# Side-chain replacements in a minibinder against 8-oxo-dGTP diphosphatase

The target was an Arthrobacter 8-oxo-dGTP diphosphatase, a type of enzyme that hydrolyses oxidised nucleotides. The site was a glutamate-rich helix and its flanking loops, with an exposed leucine and arginines among the acids.

Target sequence: MTHRIAVGVLVGPLGVLMCHRLPSARWYPDTWDFPGGHIEDGEGAGEALARELLEEIGVTVRAPASAPAFTVRDNVASPDGLHLSGWVLDTRSGVPANLATGEHSETRWLCPEDALGLNLAHRPYAEVLRHILRTDPRK

Starting binder sequence: RTLEELRALLARLKQRFREMKERRKAMKRARESGKISPEEFEEFMAKYKEERSKLFARYMAVWEEYERAKQ

Co-folded model of the target and the binder:
Amino acid sequence: MTHRIAVGVLVGPLGVLMCHRLPSARWYPDTWDFPGGHIEDGEGAGEALARELLEEIGVTVRAPASAPAFTVRDNVASPDGLHLSGWVLDTRSGVPANLATGEHSETRWLCPEDALGLNLAHRPYAEVLRHILRTDPRK
Amino acid sequence: RTLEELRALLARLKQRFREMKERRKAMKRARESGKISPEEFEEFMAKYKEERSKLFARYMAVWEEYERAKQ
Repeated sequence: MTHRIAVGVLVGPLGVLMCHRLPSARWYPDTWDFPGGHIEDGEGAGEALARELLEEIGVTVRAPASAPAFTVRDNVASPDGLHLSGWVLDTRSGVPANLATGEHSETRWLCPEDALGLNLAHRPYAEVLRHILRTDPRK
Repeated sequence: RTLEELRALLARLKQRFREMKERRKAMKRARESGKISPEEFEEFMAKYKEERSKLFARYMAVWEEYERAKQ
């Protein structure tokens, strides 16, 4: 059964929000990821994203109706297969509190340059970060 | 409902999310330690996911009302 994942690239004044996966995590341990989670049966991918952001980091966003900004597929590190859909979200409402989750040891706001230096959960994340860096209007 | 009432309701609903999450974590630990069976854990998870979906729908409805009232 393919794992369907939704993630959000939250872009704010301090950069992008990155979440560190615990070394004990079942999938992609000890890597840096974007916040998100599984898309449930009968749930839209944008709906899943909004629910996961609220649940995991306390951020409220409207479920995006648009197509994802990027996707990731991986059936090497995820033998059942993984299909990840990502959205880039401009969030100005509130800074997420430091949330301790069972799957993340840390969340941090990082400028895209610093985020590019991390051990990222998926290789395609680097191009997403480079695109944000290239299109950042700089105040 | 007033902005103050809506803000308070949103805070209570967020607290319920945190409480549900803590119960899920406790049940996962109980499964991992053998205090409950895999079948008991899956039964819990089915109910948990249903309750989470209802809570999320309620939260979003209240949040939309709050956003409209702010304008």

All structures and outcomes here were computed, and none was confirmed by experiment.

From the binder's first helix, Lys14 and Phe17 rested on target Leu54, while Lys21 paired with target Glu56. Its second helix presented Tyr48 and Arg52 to the target's acids, and laid Phe56, Tyr59, Met60, Trp63 and Glu64 along the target between Ala50 and Arg62. Replacements always refer to the binder.

1. Next to the starting design, the K21R and R52K variant was predicted to bind worse. Binder Lys52 kept the salt bridges to target Glu40 and Glu55, but Arg21 lost the bridge to target Glu56, and Tyr48 its hydrogen bond to Glu55. Conserving charge did not conserve the polar network.

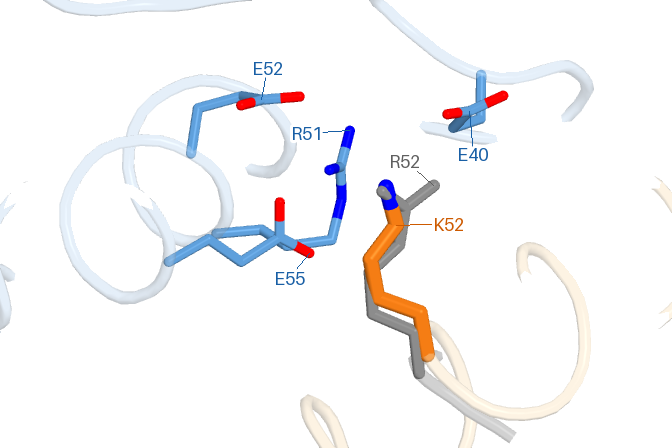
R52K beside target Glu40, Arg51 and Glu55, with the old side chain gray, the new one orange and target residues blue. In every panel, a dashed line is a polar contact in that particular model; some don't hold up in repeat predictions, and the text doesn't count them.

2. Predicted engagement of the target by the K14N and K25V variant waned. Binder Lys14 had lain against target Leu54 and hydrogen-bonded to the Gly58 backbone, whereas the shorter asparagine only grazed Leu54. Lost reach was a plausible cause, as position 25 made no steady contact, though the binder's Tyr48 hydrogen bond also went.

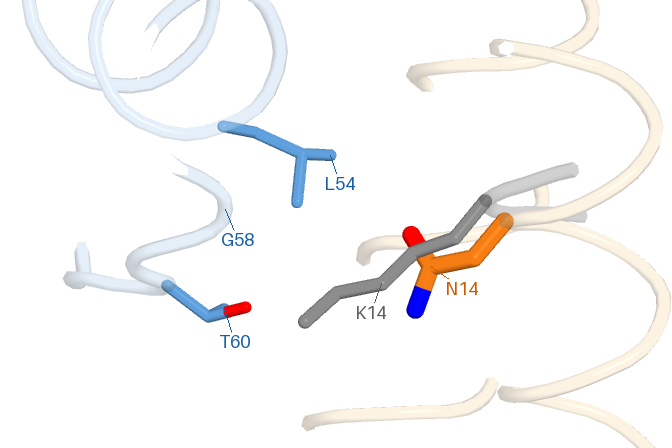
K14N with target Leu54, Gly58 and Thr60.

3. With K21G and R52H, modelled binding deteriorated sharply relative to the starting design. No reliable pose emerged. Both original side chains had bridged to target glutamates, which glycine cannot do and a mostly neutral histidine would do poorly.

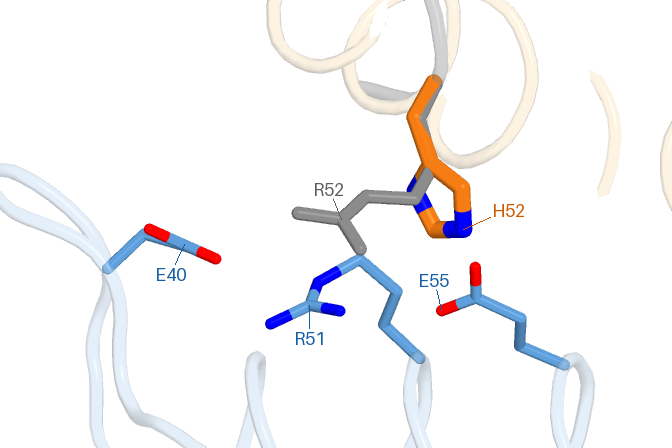
R52H, laid onto the earlier design's pose, with target Glu40, Arg51 and Glu55.

4. For the K21H and R52E variant, the interface was predicted to be far weaker, and the binder could not be placed with confidence. The same salt-bridging residues were removed, and a carboxylate facing target Glu40 and Glu55 probably added repulsion.

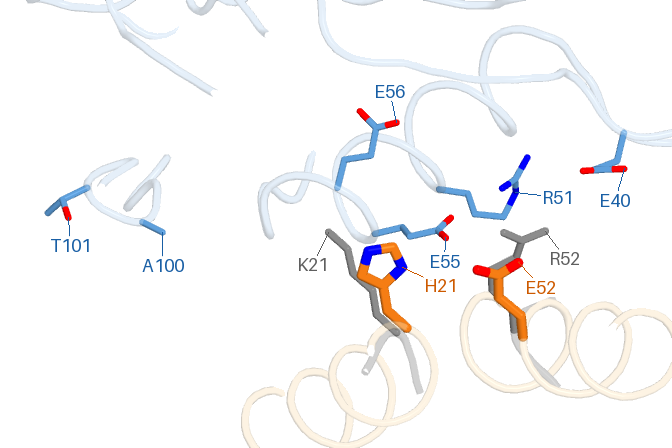
R52E and K21H with target Glu40, Arg51, Glu55 and Glu56.

5. Next to the starting design, the K14E and E64W variant was predicted to bind far worse. Its pose was uncertain, but the replacements removed both the amine that had bonded to target Gly58 and the acid that had paired with target Arg62. Either loss could have mattered.

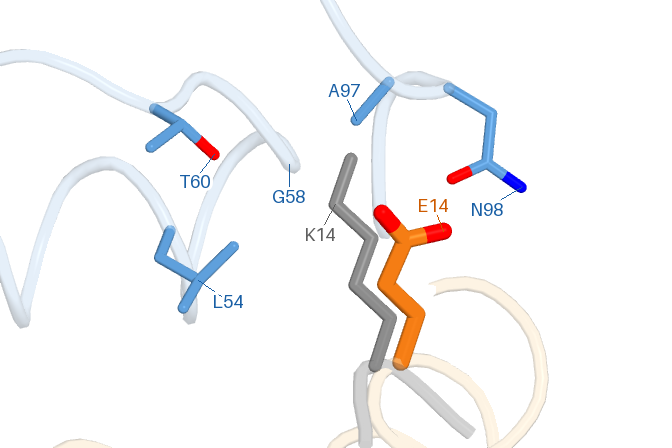
K14E with target Leu54, Gly58 and Thr60.

6. Computed engagement by the K14H and R52K variant fell steeply. Binder His14 still lay on target Leu54 but missed the Gly58 backbone. Binder Lys52 bridged to target Glu40 and merely leaned on Glu55, which also lost its bond from binder Tyr48. Packing apparently could not substitute for these polar contacts.

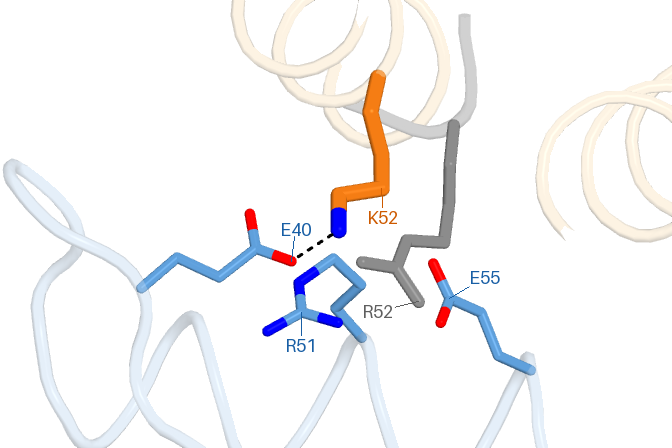
R52K with target Glu40, Arg51 and Glu55.

7. With Y48L and R52L, predicted binding deteriorated greatly. The leucines gave up the hydrogen bond to target Glu55 and the salt bridges to Glu40 and Glu55, having nothing polar to offer a carboxylate. A new bridge from binder Arg24 to Glu55 evidently did not compensate.

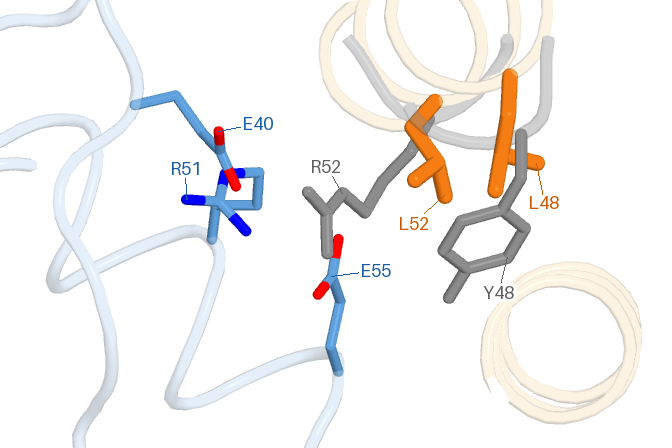
R52L and Y48L with target Glu40, Arg51 and Glu55.

8. For the K25E and E67R variant, modelled binding was about the same, and the starting design was retained. Binder position 25 stayed out of contact, while Arg67 brought a like charge near target Arg62 without apparent cost. The binder's Tyr48 hydrogen bond disappeared here too, suggesting that it was dispensable.

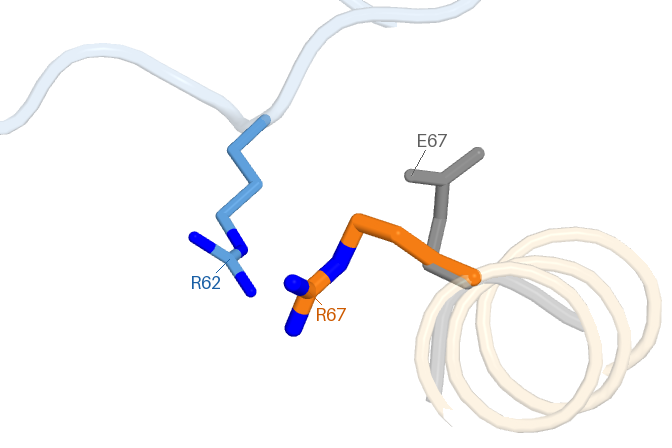
E67R near target Arg62, with the old binder laid onto the new pose.

9. Next to the starting design, the F17L and M45F variant was predicted to bind better. Binder Leu17 sat against target Leu54 as the phenylalanine had, and Phe45 brushed target Glu40 where methionine had made no steady contact. The binder's Tyr48 bond was again absent. Leucine may have fitted more comfortably, but the contacts did not clearly explain the gain. Both replacements were carried forward.

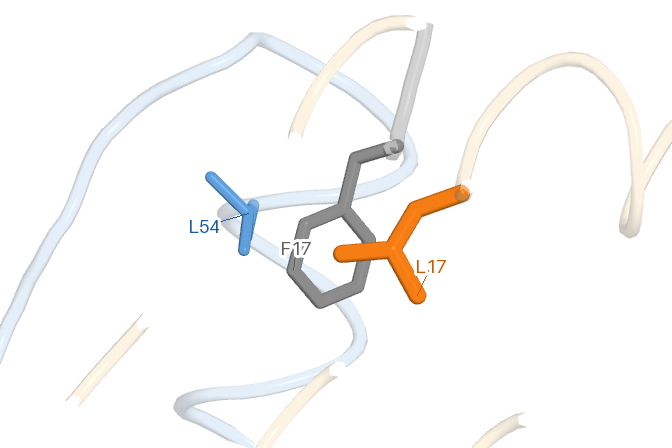
F17L with target Leu54.

10. Predicted engagement by the A26E and K35E variant was essentially unchanged from the best design so far. Neither binder position, in the first helix and the loop respectively, held a target contact before or after, so the added acids were probably too remote to matter. They were not kept.

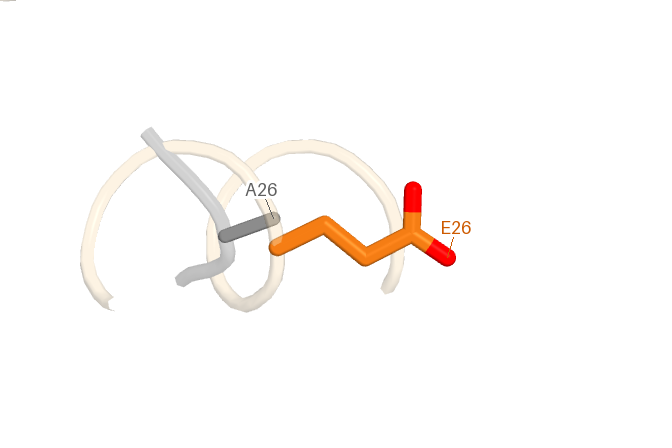
A26E, with no target residue close enough to be drawn.

11. With E39A and K49L, computed binding deteriorated severely. Binder position 39 lay away from the target. Binder Lys49 had only skimmed target Glu40, and leucine now pressed against it. Covering an acid with hydrocarbon while removing a nearby positive charge may have been costly.

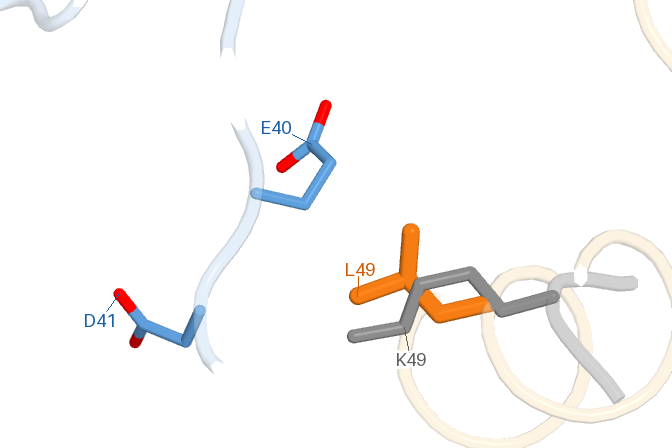
K49L with target Glu40 and Asp41.

12. For the K21R and K49L variant, the predicted interface was much weaker. In the best design so far, binder Lys21 bridged to target Glu52, Glu55 and Glu56, whereas arginine here only rested on Glu55. Binder Leu49 hardly reached target Glu40, so any harm from it more likely reflected lost charge than burial of the acid.

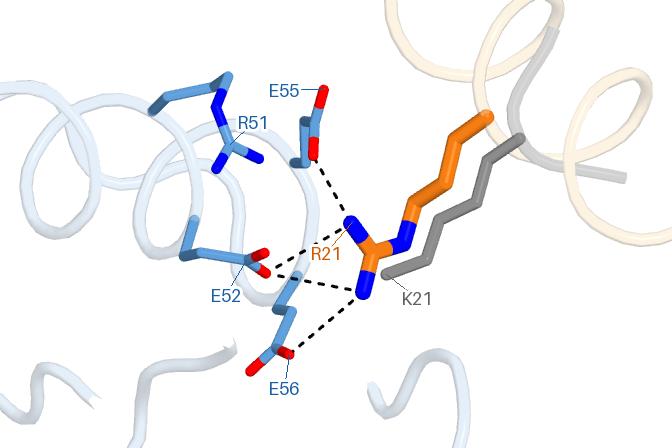
K21R with target Arg51, Glu52, Glu55 and Glu56.

13. Next to the best design so far, the R52Q and W63Q variant was predicted to bind far worse, and it had no trustworthy pose. Binder Arg52 had paired with target Glu40, and Trp63 had covered target Thr60 and Arg62. Glutamine supplies neither the charge nor the broad ring, so both ends of the interface probably suffered.

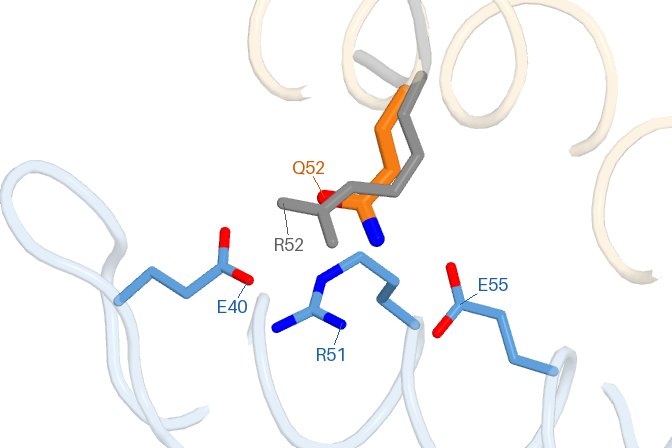
R52Q, laid onto the earlier design's pose, with target Glu40, Arg51 and Glu55.

14. Modelled engagement by the L3I and R18Q variant stayed about level, and neither replacement was kept. Binder position 3 had no steady contact. Binder Arg18 had grazed target Glu55, and glutamine only brushed Leu54, Glu55 and Gly58, consistent with a tolerant position at the rim.

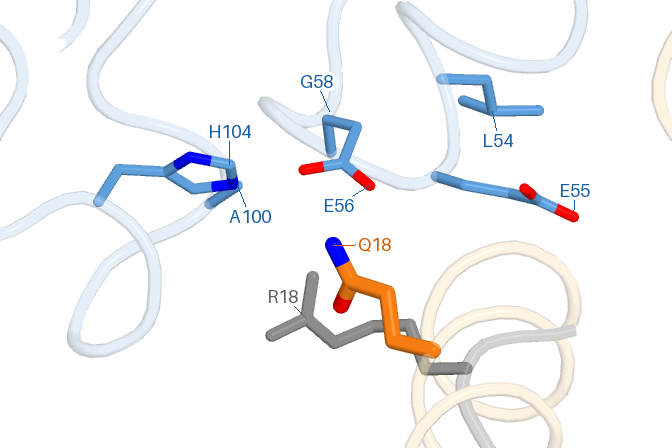
R18Q with target Leu54, Glu55 and Gly58.

15. With R52A and F56Y, predicted binding deteriorated sharply. Alanine lost both the bridge to target Glu40 and the packing against Arg51. Binder Tyr56 still met target Arg51 and Leu54 but no longer Ala50. Its hydroxyl may have suited that nonpolar contact poorly, although the missing arginine could have accounted for the decline.

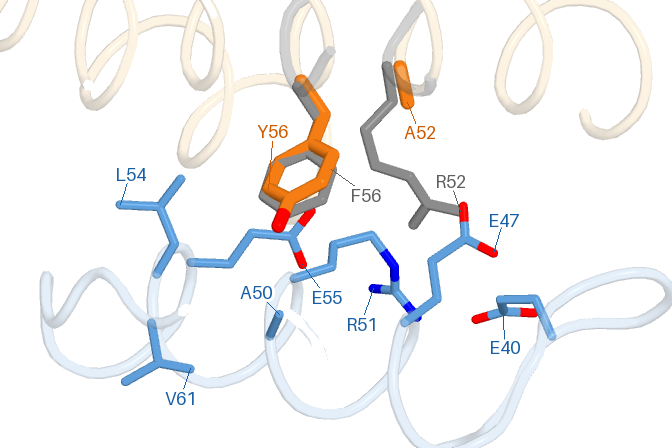
F56Y and R52A with target Glu40, Ala50, Arg51 and Leu54.

16. For the K21R and S53N variant, the interface was predicted to be stronger, and both replacements were carried forward. Binder Arg21 bridged to target Glu52 and Glu55, while giving up Glu56 and approaching the like-charged Arg51. Binder position 53 made no steady contact either way, so the contacts left the gain unexplained. K21R had fared differently alongside R52K or K49L, and could not be credited alone.

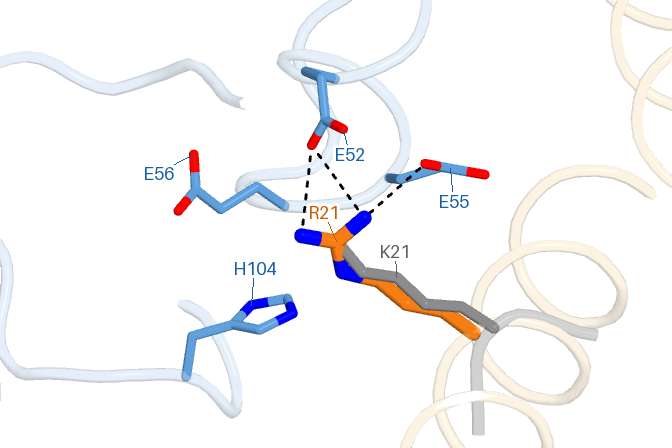
K21R with target Glu52, Glu55 and Glu56.

17. Next to the best design so far, the I36L and K49L variant was predicted to bind far worse. Binder loop position 36 stayed clear of the target. Binder Lys49 had hovered by target Glu40 and Asp41, and leucine only grazed Glu40. Every variant carrying K49L fell heavily, suggesting that the lysine attracted this acidic loop even without a steady salt bridge.

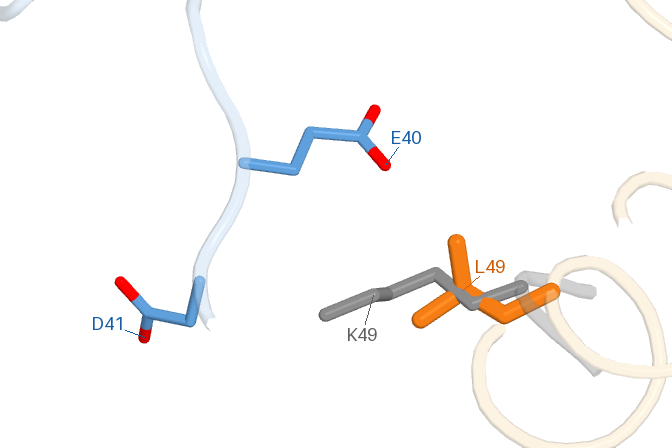
K49L with target Glu40 and Asp41.

The best design overall came from trial 16. It carried F17L, K21R, M45F and S53N, had a confidently modelled interface, and was predicted to bind far better than the start.

Final binder sequence: RTLEELRALLARLKQRLREMRERRKAMKRARESGKISPEEFEEFFAKYKEERNKLFARYMAVWEEYERAKQ

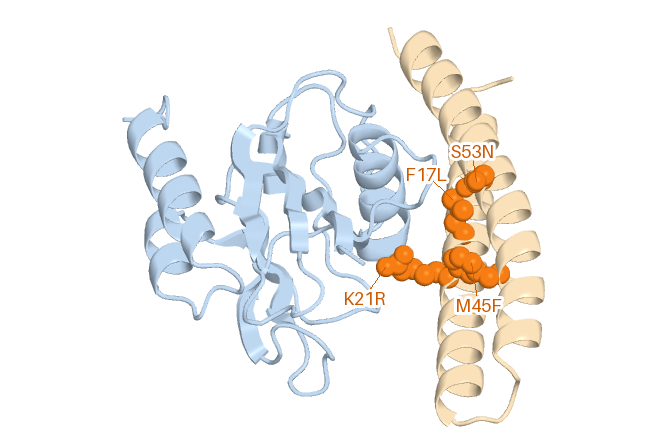
The whole final complex, with the target pale blue, the binder pale orange and side chains that differ from the start as orange spheres.

The predictions favoured a nonpolar centre around target Leu54, built from binder Leu17, Phe56 and Tyr59, with Lys14 long enough to cross that leucine and bond to the target's Gly58 backbone. On one side, binder Tyr59, Met60 and Trp63 covered target Thr60, while Trp63 and Glu64 met target Arg62 with a ring and an acid. Those roles were less well tested, since positions 59 and 60 were never replaced, and 63 and 64 only alongside other interface residues.

On the other side, the predictions favoured long, positive side chains facing the target's acids: arginine at binder position 52, lysine at 49, and lysine or, in a suitable context, arginine at 21. They argued against neutralising or reversing those charges, shortening binder Lys14, or placing leucine beside target Glu40.